# Fitting a minibinder to a bacterial bAvd-like protein

A phenylalanine sits in a loop of the target, a bacterial bAvd-like domain-containing protein, beside helices that mix leucines with glutamates. This partly greasy, partly acidic surface was the site for a 94-residue minibinder.

Target sequence: MDIQTKTDIIHQKIYDFLLYIYPLLAKYPKFEKFSLQTATRNAILEMLQEVIKWDKTATKSHLYTVDTALQESKELLRLAHDLEYSAMNARHYGESCRKLKEIGVMLGEMIEEVKTRK

Starting binder: SNAMLDKVEARMKARVSRRVSDPKLAATLNKALSLIVRLYKRAPANGTAEISMLQFMQILAAHVKGNAGKQTKAELEEDEAENEELAEEVRADE

Backbone model:
């Protein structure tokens, strides 16, 4: 599978993850609206923005930024789970981790591929 | 300034220490504060980067208050007085 096909796949998977997560984030306690809810949404939006920039420029730094934003998204979702918010219970957190792992595995393959082009 | 953001973060972490007795919850809240502040510092293109430092301080205070559990009237008043003192420091930093 070539790198352009992997790019198209992770772009779609990130977009689908946003569709999955958006309504869950909206169910966080109201006092989180501009803190944990917004921070999490913005980290995931950064993944989308940076995969688009990678696709348009072929610049490695954008691909690395997708990976950083993925790790930050995982931490923020774990924090909501650890705070026992019902919208990020065991079921939703487990599903979120599974979806992010699918993205992360393919992203890791892409990062290794661009390193070997040295 | 980043120095003022660091001061606000430290004040909110001190408040967590005063209001949250469960050490696991306190550690979780402190980690959340650090990550939210880090994202605020990094992301002028993100929605959070377009809010004022005063608004951001109020957002962090709401996050701590919402997770601290039930507080006495005196505790709430003390924390609100601290919010007002921090607001003056933020304005003076401008």
């Amino acid at each position: 599978m070539d790198i352009q096909t992997k790019t198209d796949i992770i772009h779609q998977k990130i977009y689908d993850f946003l569709l999955y997560i958006y309504p869950l984030l909206a169910k966080y306690p109201k006092f989180e609206k501009f803190s944990l809810q917004t921070a999490t949404r913005n980290a995931i939006l950064e993944m989308l923005q940076e995969v688009i920039k990678w696709d348009k420029t072929a610049t490695k730094s954008h691909l690395y930024t997708v990976d950083t934003a993925l790790q930050e998204s995982k931490e923020l979702l774990r924090l909501a789970h650890d705070l026992e918010y019902s919208a990020m219970n065991a079921r939703h957190y487990g599903e979120s981790c599974r979806k992010l792992k699918e993205i992360g595995v393919m992203l890791g393959e892409m990062i290794e591929e661009v390193k070997t082009r040295k | 300034s980043n120095a003022m953001l660091d001061k606000v973060e430290a004040r909110m972490k001190a408040r967590v220490s005063r209001r949250v007795s469960d050490p696991k919850l306190a550690a979780t809240l402190n980690k959340a504060l650090s990550l939210i502040v880090r994202l605020y510092k990094r992301a002028p293109a993100n929605g959070t980067a377009e809010i004022s430092m005063l608004q951001f301080m109020q957002i962090l205070a709401a996050h701590v208050k919402g997770n601290a559990g039930k507080q006495t009237k005196a505790e709430l008043e003390e924390d609100e007085a601290e919010n007002e003192e921090l607001a003056e420091e933020v304005r003076a930093d401008e």

Structures and outcomes alike were computed, not measured, with each effect read from a comparison of predicted interface scores.

At the start, the binder's helix 3 met that phenylalanine, target F34, and its neighbours F31 and E32. Helix 2 lay along target L76, L79 and L83 and offered arginines to target E46 and E72. Each variant was made from, and compared with, the best design up to that point, called the working design.

## Helix 2 beside the acidic patch

R42D+G47A brought a large predicted loss. In helix 2, binder R42 had formed salt bridges with target E46 and E72, while G47, in the following loop, had no stable partner. The variant could not be placed reliably. An aspartate would probably be repelled by those glutamates, although losing a flexible glycine may also have mattered.

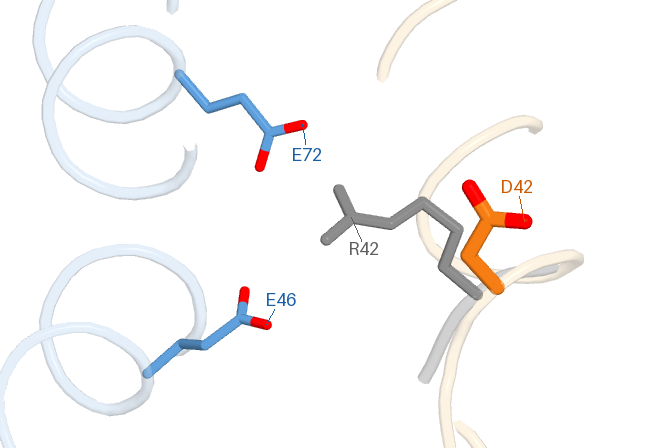
R42D laid onto the earlier pose, with the old side chain gray, the new one orange and target E46 and E72 blue. Each close-up shows one of several predicted models, with close polar atoms joined by dashes; some don't hold up in repeat predictions, and the text doesn't count them.

K31E+L39F, both in helix 2, far outperformed the start in silico and became the working design. Binder E31 kept the lysine's contact with target L79 and added a salt bridge to R78. Where the binder's leucine had met target A39, the larger phenylalanine also reached T38 and N42. Elsewhere, binder L35 picked up target L79, and binder Y40 hydrogen-bonded to the backbone of target F34. Charge pairing, fuller packing or both could explain the gain.

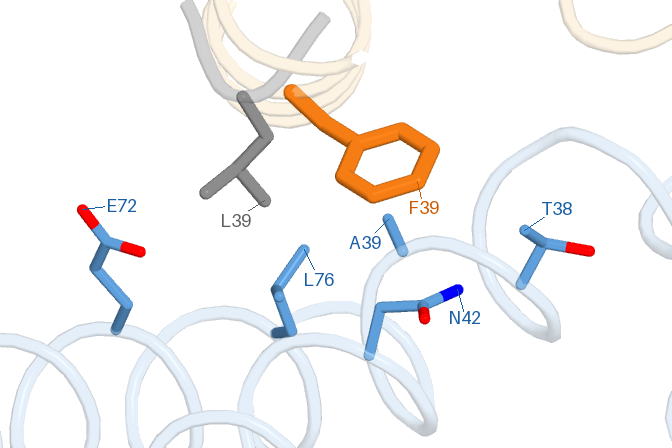
L39F among target T38, A39, N42, E72 and L76.

With F39L+N46R, the modelled interaction got much weaker. The restored leucine only grazed target A39, E72 and L76, and the recently added contacts of binder L35 and Y40 disappeared. At the end of helix 2, R46 replaced an unengaged asparagine and formed a salt bridge with target E46, which apparently could not make up for the thinner packing.

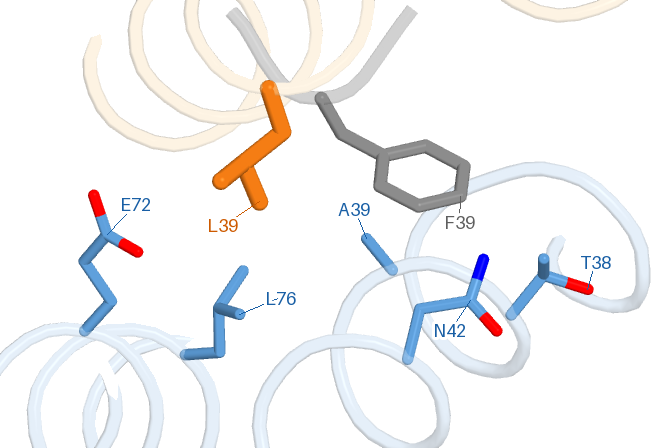
F39L with target T38, A39, N42, E72 and L76.

F39L+R42K was far inferior by the score. The binder gave up the ring that had covered target T38, A39 and N42, and shortened the cation facing E46 and E72. Both edits preserved general chemical character, but no dependable binding arrangement emerged, so their effects could not be separated.

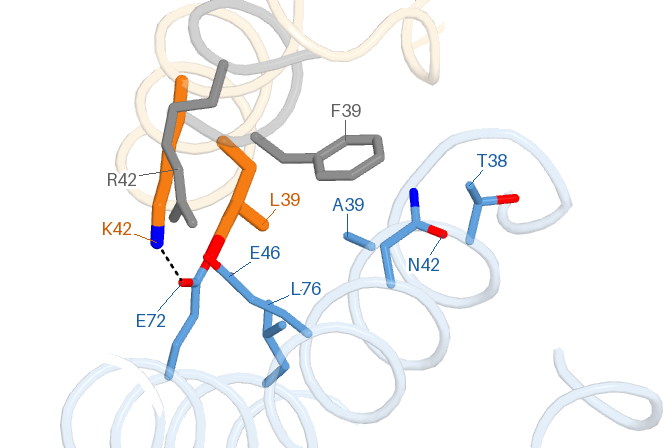
F39L+R42K near target A39, N42, E46 and E72.

## The leucine face and the aromatic edge

A32M+R38Y underperformed by a wide margin in silico. Both helix 2 residues had made only light contact, binder A32 with target L36 and L79, and binder R38 with target E72. The variant's placement was uncertain. Methionine may have crowded a tight space, while tyrosine removed a positive charge beside an acidic surface.

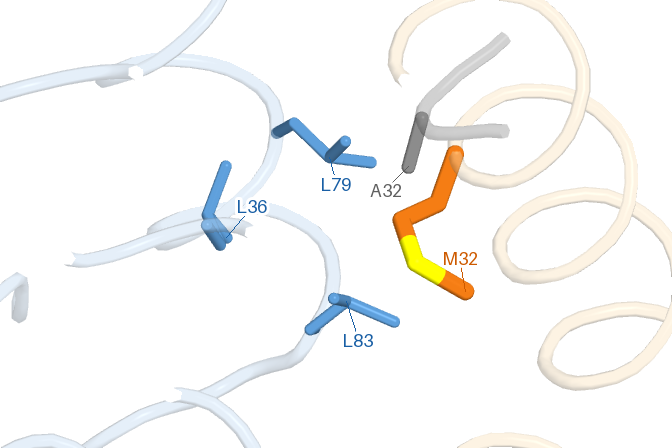
A32M beside target L36, L79 and L83.

A large predicted loss followed T28L+A62Y. Binder position 28, in helix 2, shifted from target L83 to D82, an unlikely partner for leucine. In helix 3, tyrosine rested against target F31, which alanine had only brushed. Binder F39 traded target T38 for A43, and binder L29 and L35 lost target L83 and L79, respectively, suggesting that the added bulk unsettled helix 2.

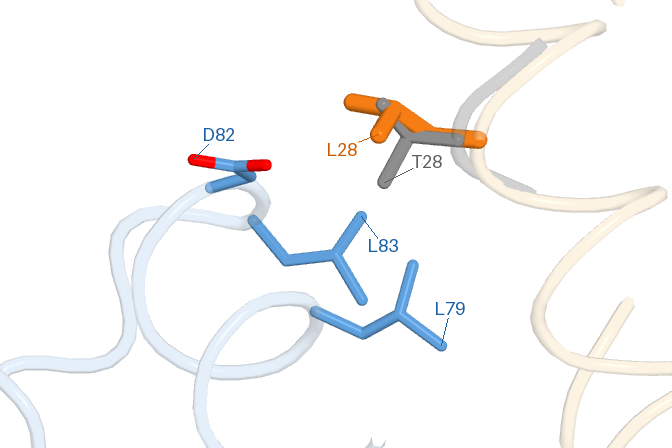
T28L with target L79, D82 and L83.

The helix 3 pair I59L+G66W made the modelled interaction far weaker. Binder I59 had nestled against target F34 and S35, and binder G66 had lain just within reach of target F31. Tryptophan may not have fitted where glycine did, but there was no trustworthy pose to confirm this or to clear the leucine.

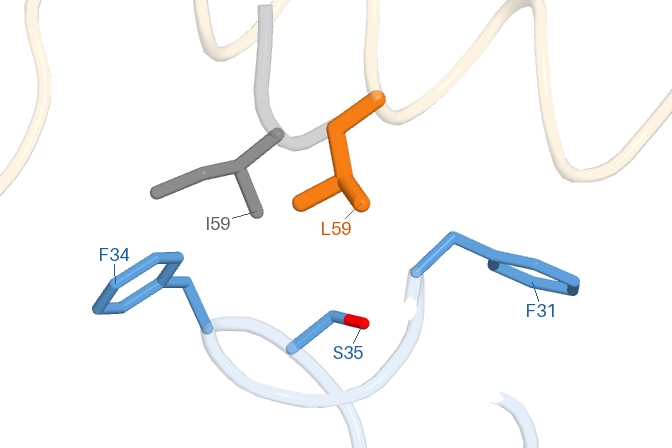
I59L beside target F31, F34 and S35.

L25F+E31D, in helix 2, proved markedly inferior by the score. Binder F25 firmed up a faint contact with target L83, and binder T28 reached target D82. However, binder D31 lost the salt bridge to target R78 and scarcely met L79. Aspartate carries the same charge as glutamate but is one carbon shorter, so reach may have been the problem.

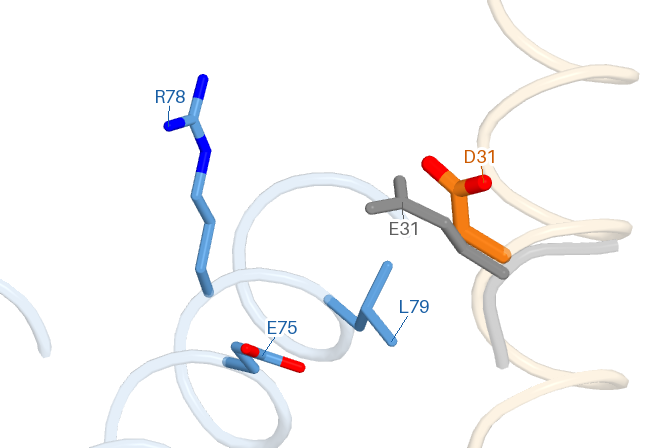
E31D with target E75, R78 and L79.

I59A+A62L gave a predicted gain, and both helix 3 edits joined the working design. Binder A59 kept target F34 but let go of S35, while binder L62, like the alanine before it, only skimmed target F31. Binder T48, I51 and H63 gained packing with target N42, F34 and E32, respectively. Meanwhile, binder L35 lost target L79, binder F39 lost target T38, and the Y40 hydrogen bond vanished. The binder seems to have resettled, though these contacts do not show why that helped.

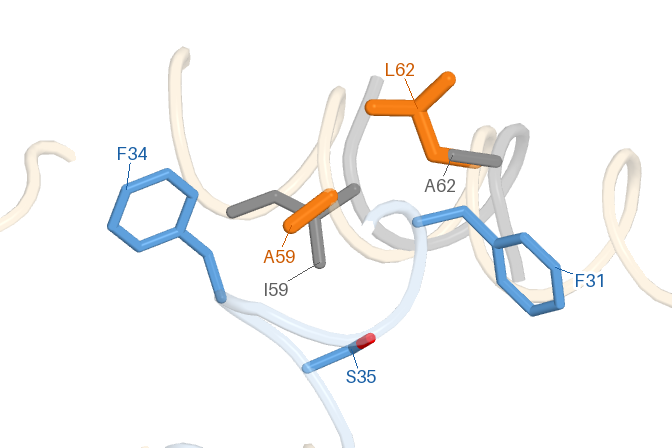
I59A+A62L near target F31, F34 and S35.

## The centre of the interface

I36L+H63R underperformed heavily in silico. In helix 2, binder I36 had lain against target S35, L36 and A39, while in helix 3, H63 had leaned on target E32 and hydrogen-bonded to it. The variant had no well-defined position. Arginine looks like a natural partner for glutamate, but it may not have fitted the space held by a compact histidine ring.

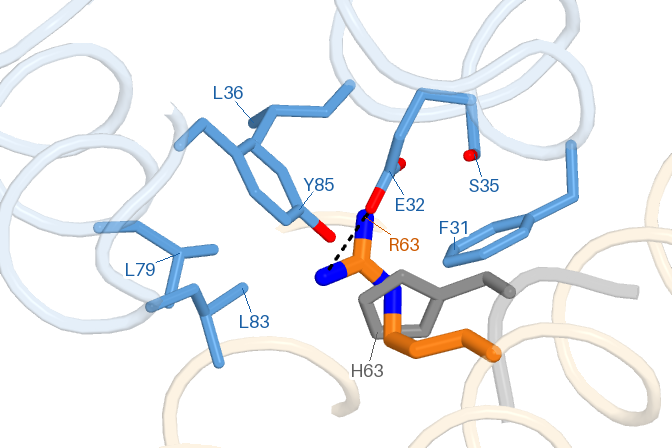
H63R with nearby target residues including F31, E32, S35 and Y85.

I36L+F39L was superior by the score and became the working design. Binder L36 held on to target S35 and L36 but released A39. Binder position 39 moved from target N42 and A43 to E72 and L76, pairing leucine with leucine, and binder T48 loosened from target N42.

Each edit had previously appeared in a variant with a large predicted loss. The value of leucine at 39 therefore probably depended on its surroundings, perhaps the reshaped side chain one turn away at 36 or the altered helix 3.

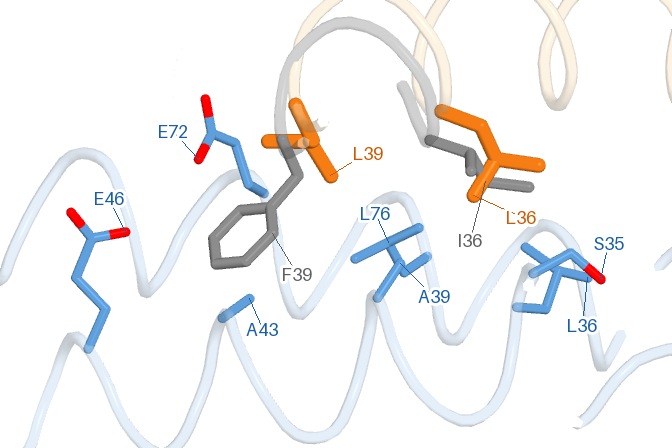
I36L+F39L among target S35, L36, A39, A43, E72 and L76.

## The charged flanks

E31R+N46R left the modelled interaction about as strong as before, and neither edit was kept. Binder R31 lost the bridge to target R78 and made only glancing contact with L79 and D82. Binder position 46, previously free, formed a salt bridge with target E46. The changes may have cancelled, or each may have mattered little.

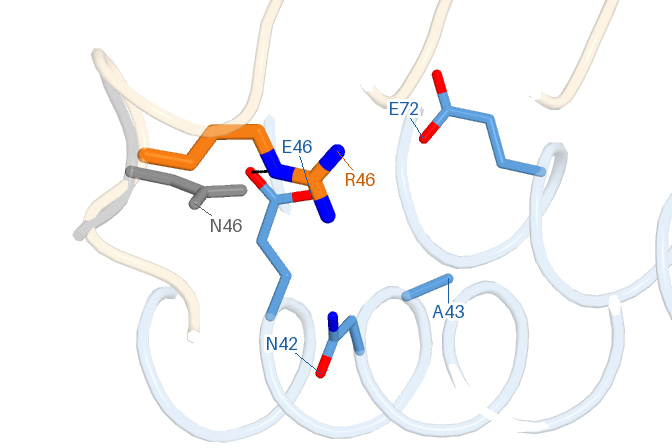
N46R with target N42, A43, E46 and E72.

E31R+R42K came out roughly level by the score, so the working design stayed. This time binder position 31 exchanged its bridge to target R78 for one to D82, and binder K42 preserved the bridges to target E46 and E72. Position 31 apparently could find a partner with either charge, and lysine seemed an adequate cation at 42 in this setting.

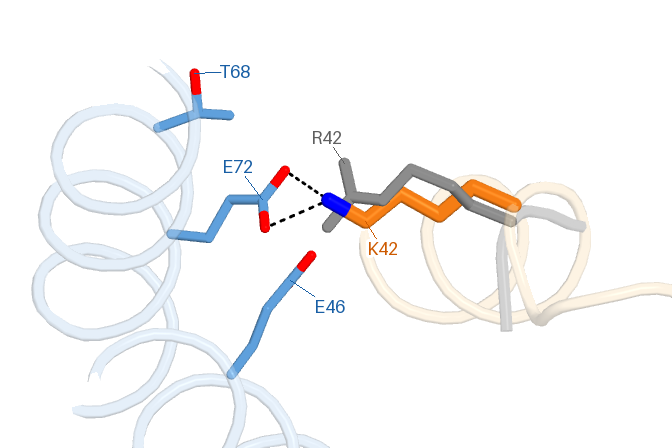
R42K beside target E46, T68 and E72.

For R42V+H63E, the predicted loss was large. Valine could not replace the arginine's salt bridges with target E46 and E72, and glutamate put a negative charge where histidine had hydrogen-bonded to target E32. No reliable complex was obtained, and either mismatch could have been responsible.

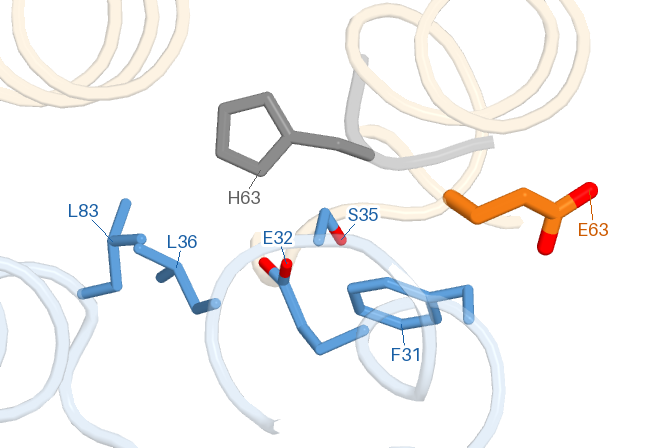
H63E laid onto the earlier pose, near target F31, E32 and S35.

N46R+I51E performed much like the working design in silico and was not adopted. Neither asparagine nor arginine at binder position 46 held a lasting contact here. In the binder's loop, glutamate gave up the isoleucine's slight contact with target F34, and elsewhere binder L36 slipped from target L36. Both edited positions appeared peripheral.

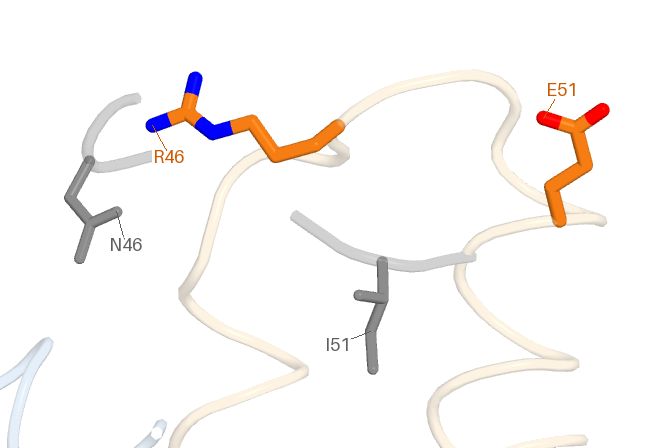
N46R+I51E, with the old binder laid onto the new pose and no target residue close enough to draw.

## Around the target's phenylalanines and leucines

The modelled interaction weakened sharply with A32W+N67I. Binder A32 had just reached target L79, while N67, in helix 3, had rested on target F31 and hydrogen-bonded to Y85. The variant's binding geometry was unresolved. Tryptophan, like methionine before it, may have been too large for position 32, and an isoleucine side chain cannot form the asparagine's hydrogen bond.

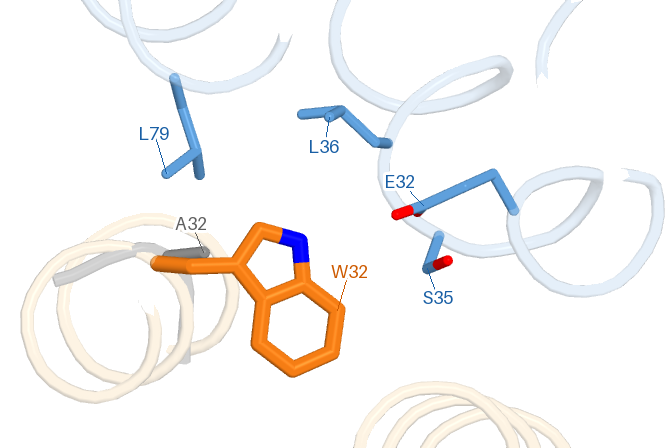
A32W among target E32, S35, L36 and L79.

By the score, L29R+L62F was far inferior. Binder R29, in helix 2, retained the leucine's contact with target L83, and binder F62 turned a marginal contact into packing against target K30 and F31. Binder N46, T48 and N67 gained contacts with target E46, N42 and E32, respectively, while binder L36 lost target L36. The contacts do not readily explain the result, though placing a charge against a leucine may have been costly.

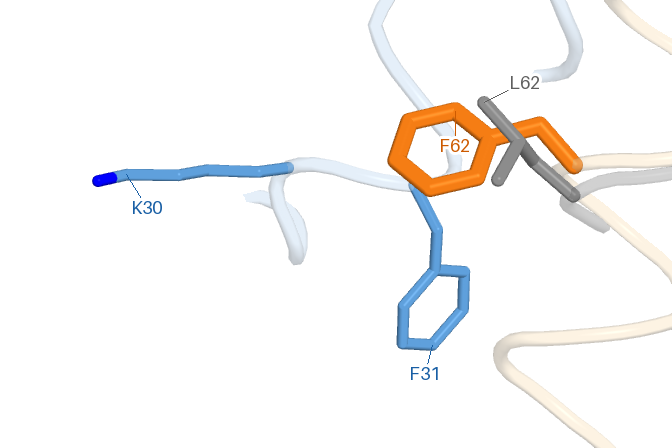
L62F beside target K30 and F31.

T48N+A59L produced a steep predicted loss. In the binder's loop, asparagine dropped the threonine's faint contact with target N42. Binder L59 met target F34 as alanine had, and binder T28 gained target D82, but binder L36 and H63 lost their packing with target L36 and E32. The larger residue at 59 may have nudged its neighbours out of place.

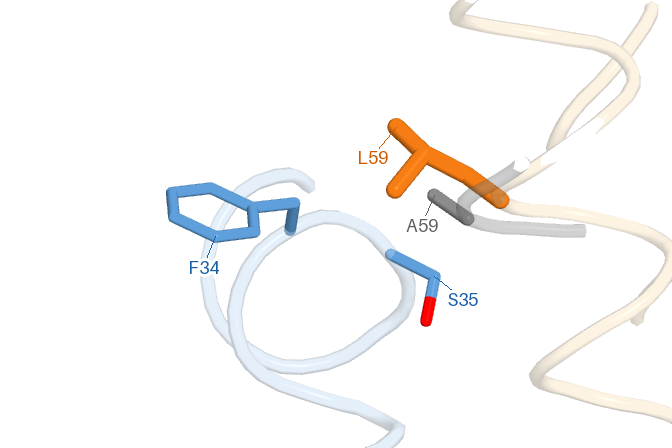
A59L with target F34 and S35.

L35F+L36D greatly underperformed in silico. In the middle of helix 2, binder L35 had sat against target E75 and L76, and binder L36 against target S35 and L36. The variant could not be positioned with confidence. Burying an aspartate is usually expensive, and the neighbouring ring may have added crowding.

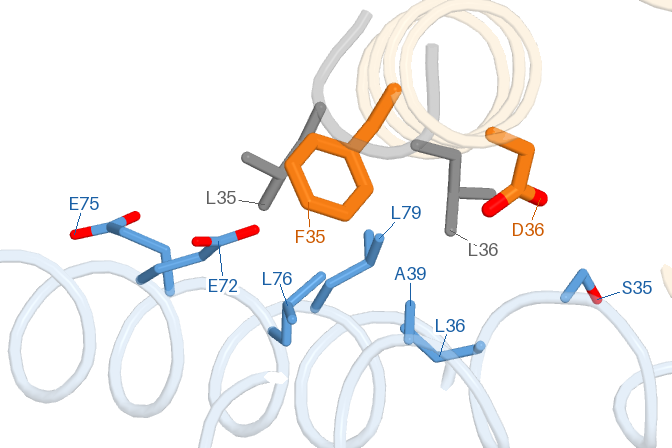
L35F+L36D among target S35, L36, E75, L76 and L79.

## The interface as a whole

The best design was the start plus K31E+I36L+I59A+A62L, with position 39 back at leucine. It was far superior to the start by the score, and its interface was predicted with confidence.

Final binder: SNAMLDKVEARMKARVSRRVSDPKLAATLNEALSLLVRLYKRAPANGTAEISMLQFMQALALHVKGNAGKQTKAELEEDEAENEELAEEVRADE

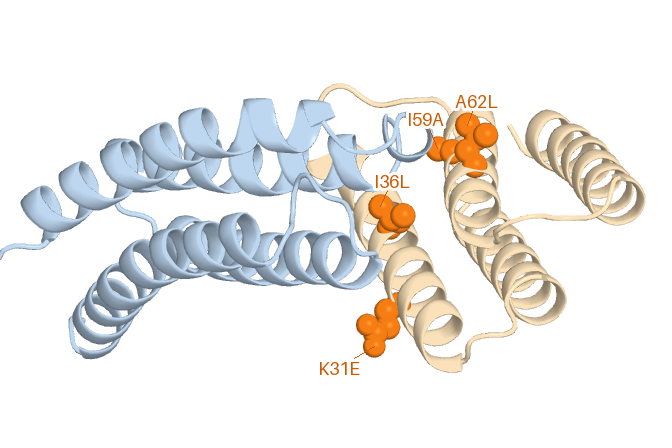
The final complex, with the target pale blue, the binder pale orange and side chains that differ from the start as orange spheres.

The predictions favor a hydrophobic stripe on helix 2, with binder L29, L35, L36 and L39 covering target L83, L76 and L36, assisted by binder T28. Whether phenylalanine or leucine suited position 39 seemed to depend on its neighbours. Beside the stripe, they favor cations at binder 38 and 42 for target E46, E72 and E75, and a long charged side chain at binder 31 to reach target R78 or D82.

On helix 3, they favor a small residue at 59 against target F34, together with leucine at 62, while H63 and N67 supply hydrogen bonds to target E32 and Y85.

Because the edits came in pairs, the warnings are inferences. The predictions argue against acids at binder 36, 42 and 63, bulk at 32, and aromatic rings at 62 and 66. Extra contacts alone were a poor guide, since several variants added some at the edges, lost packing nearer the centre and were predicted to bind much more weakly.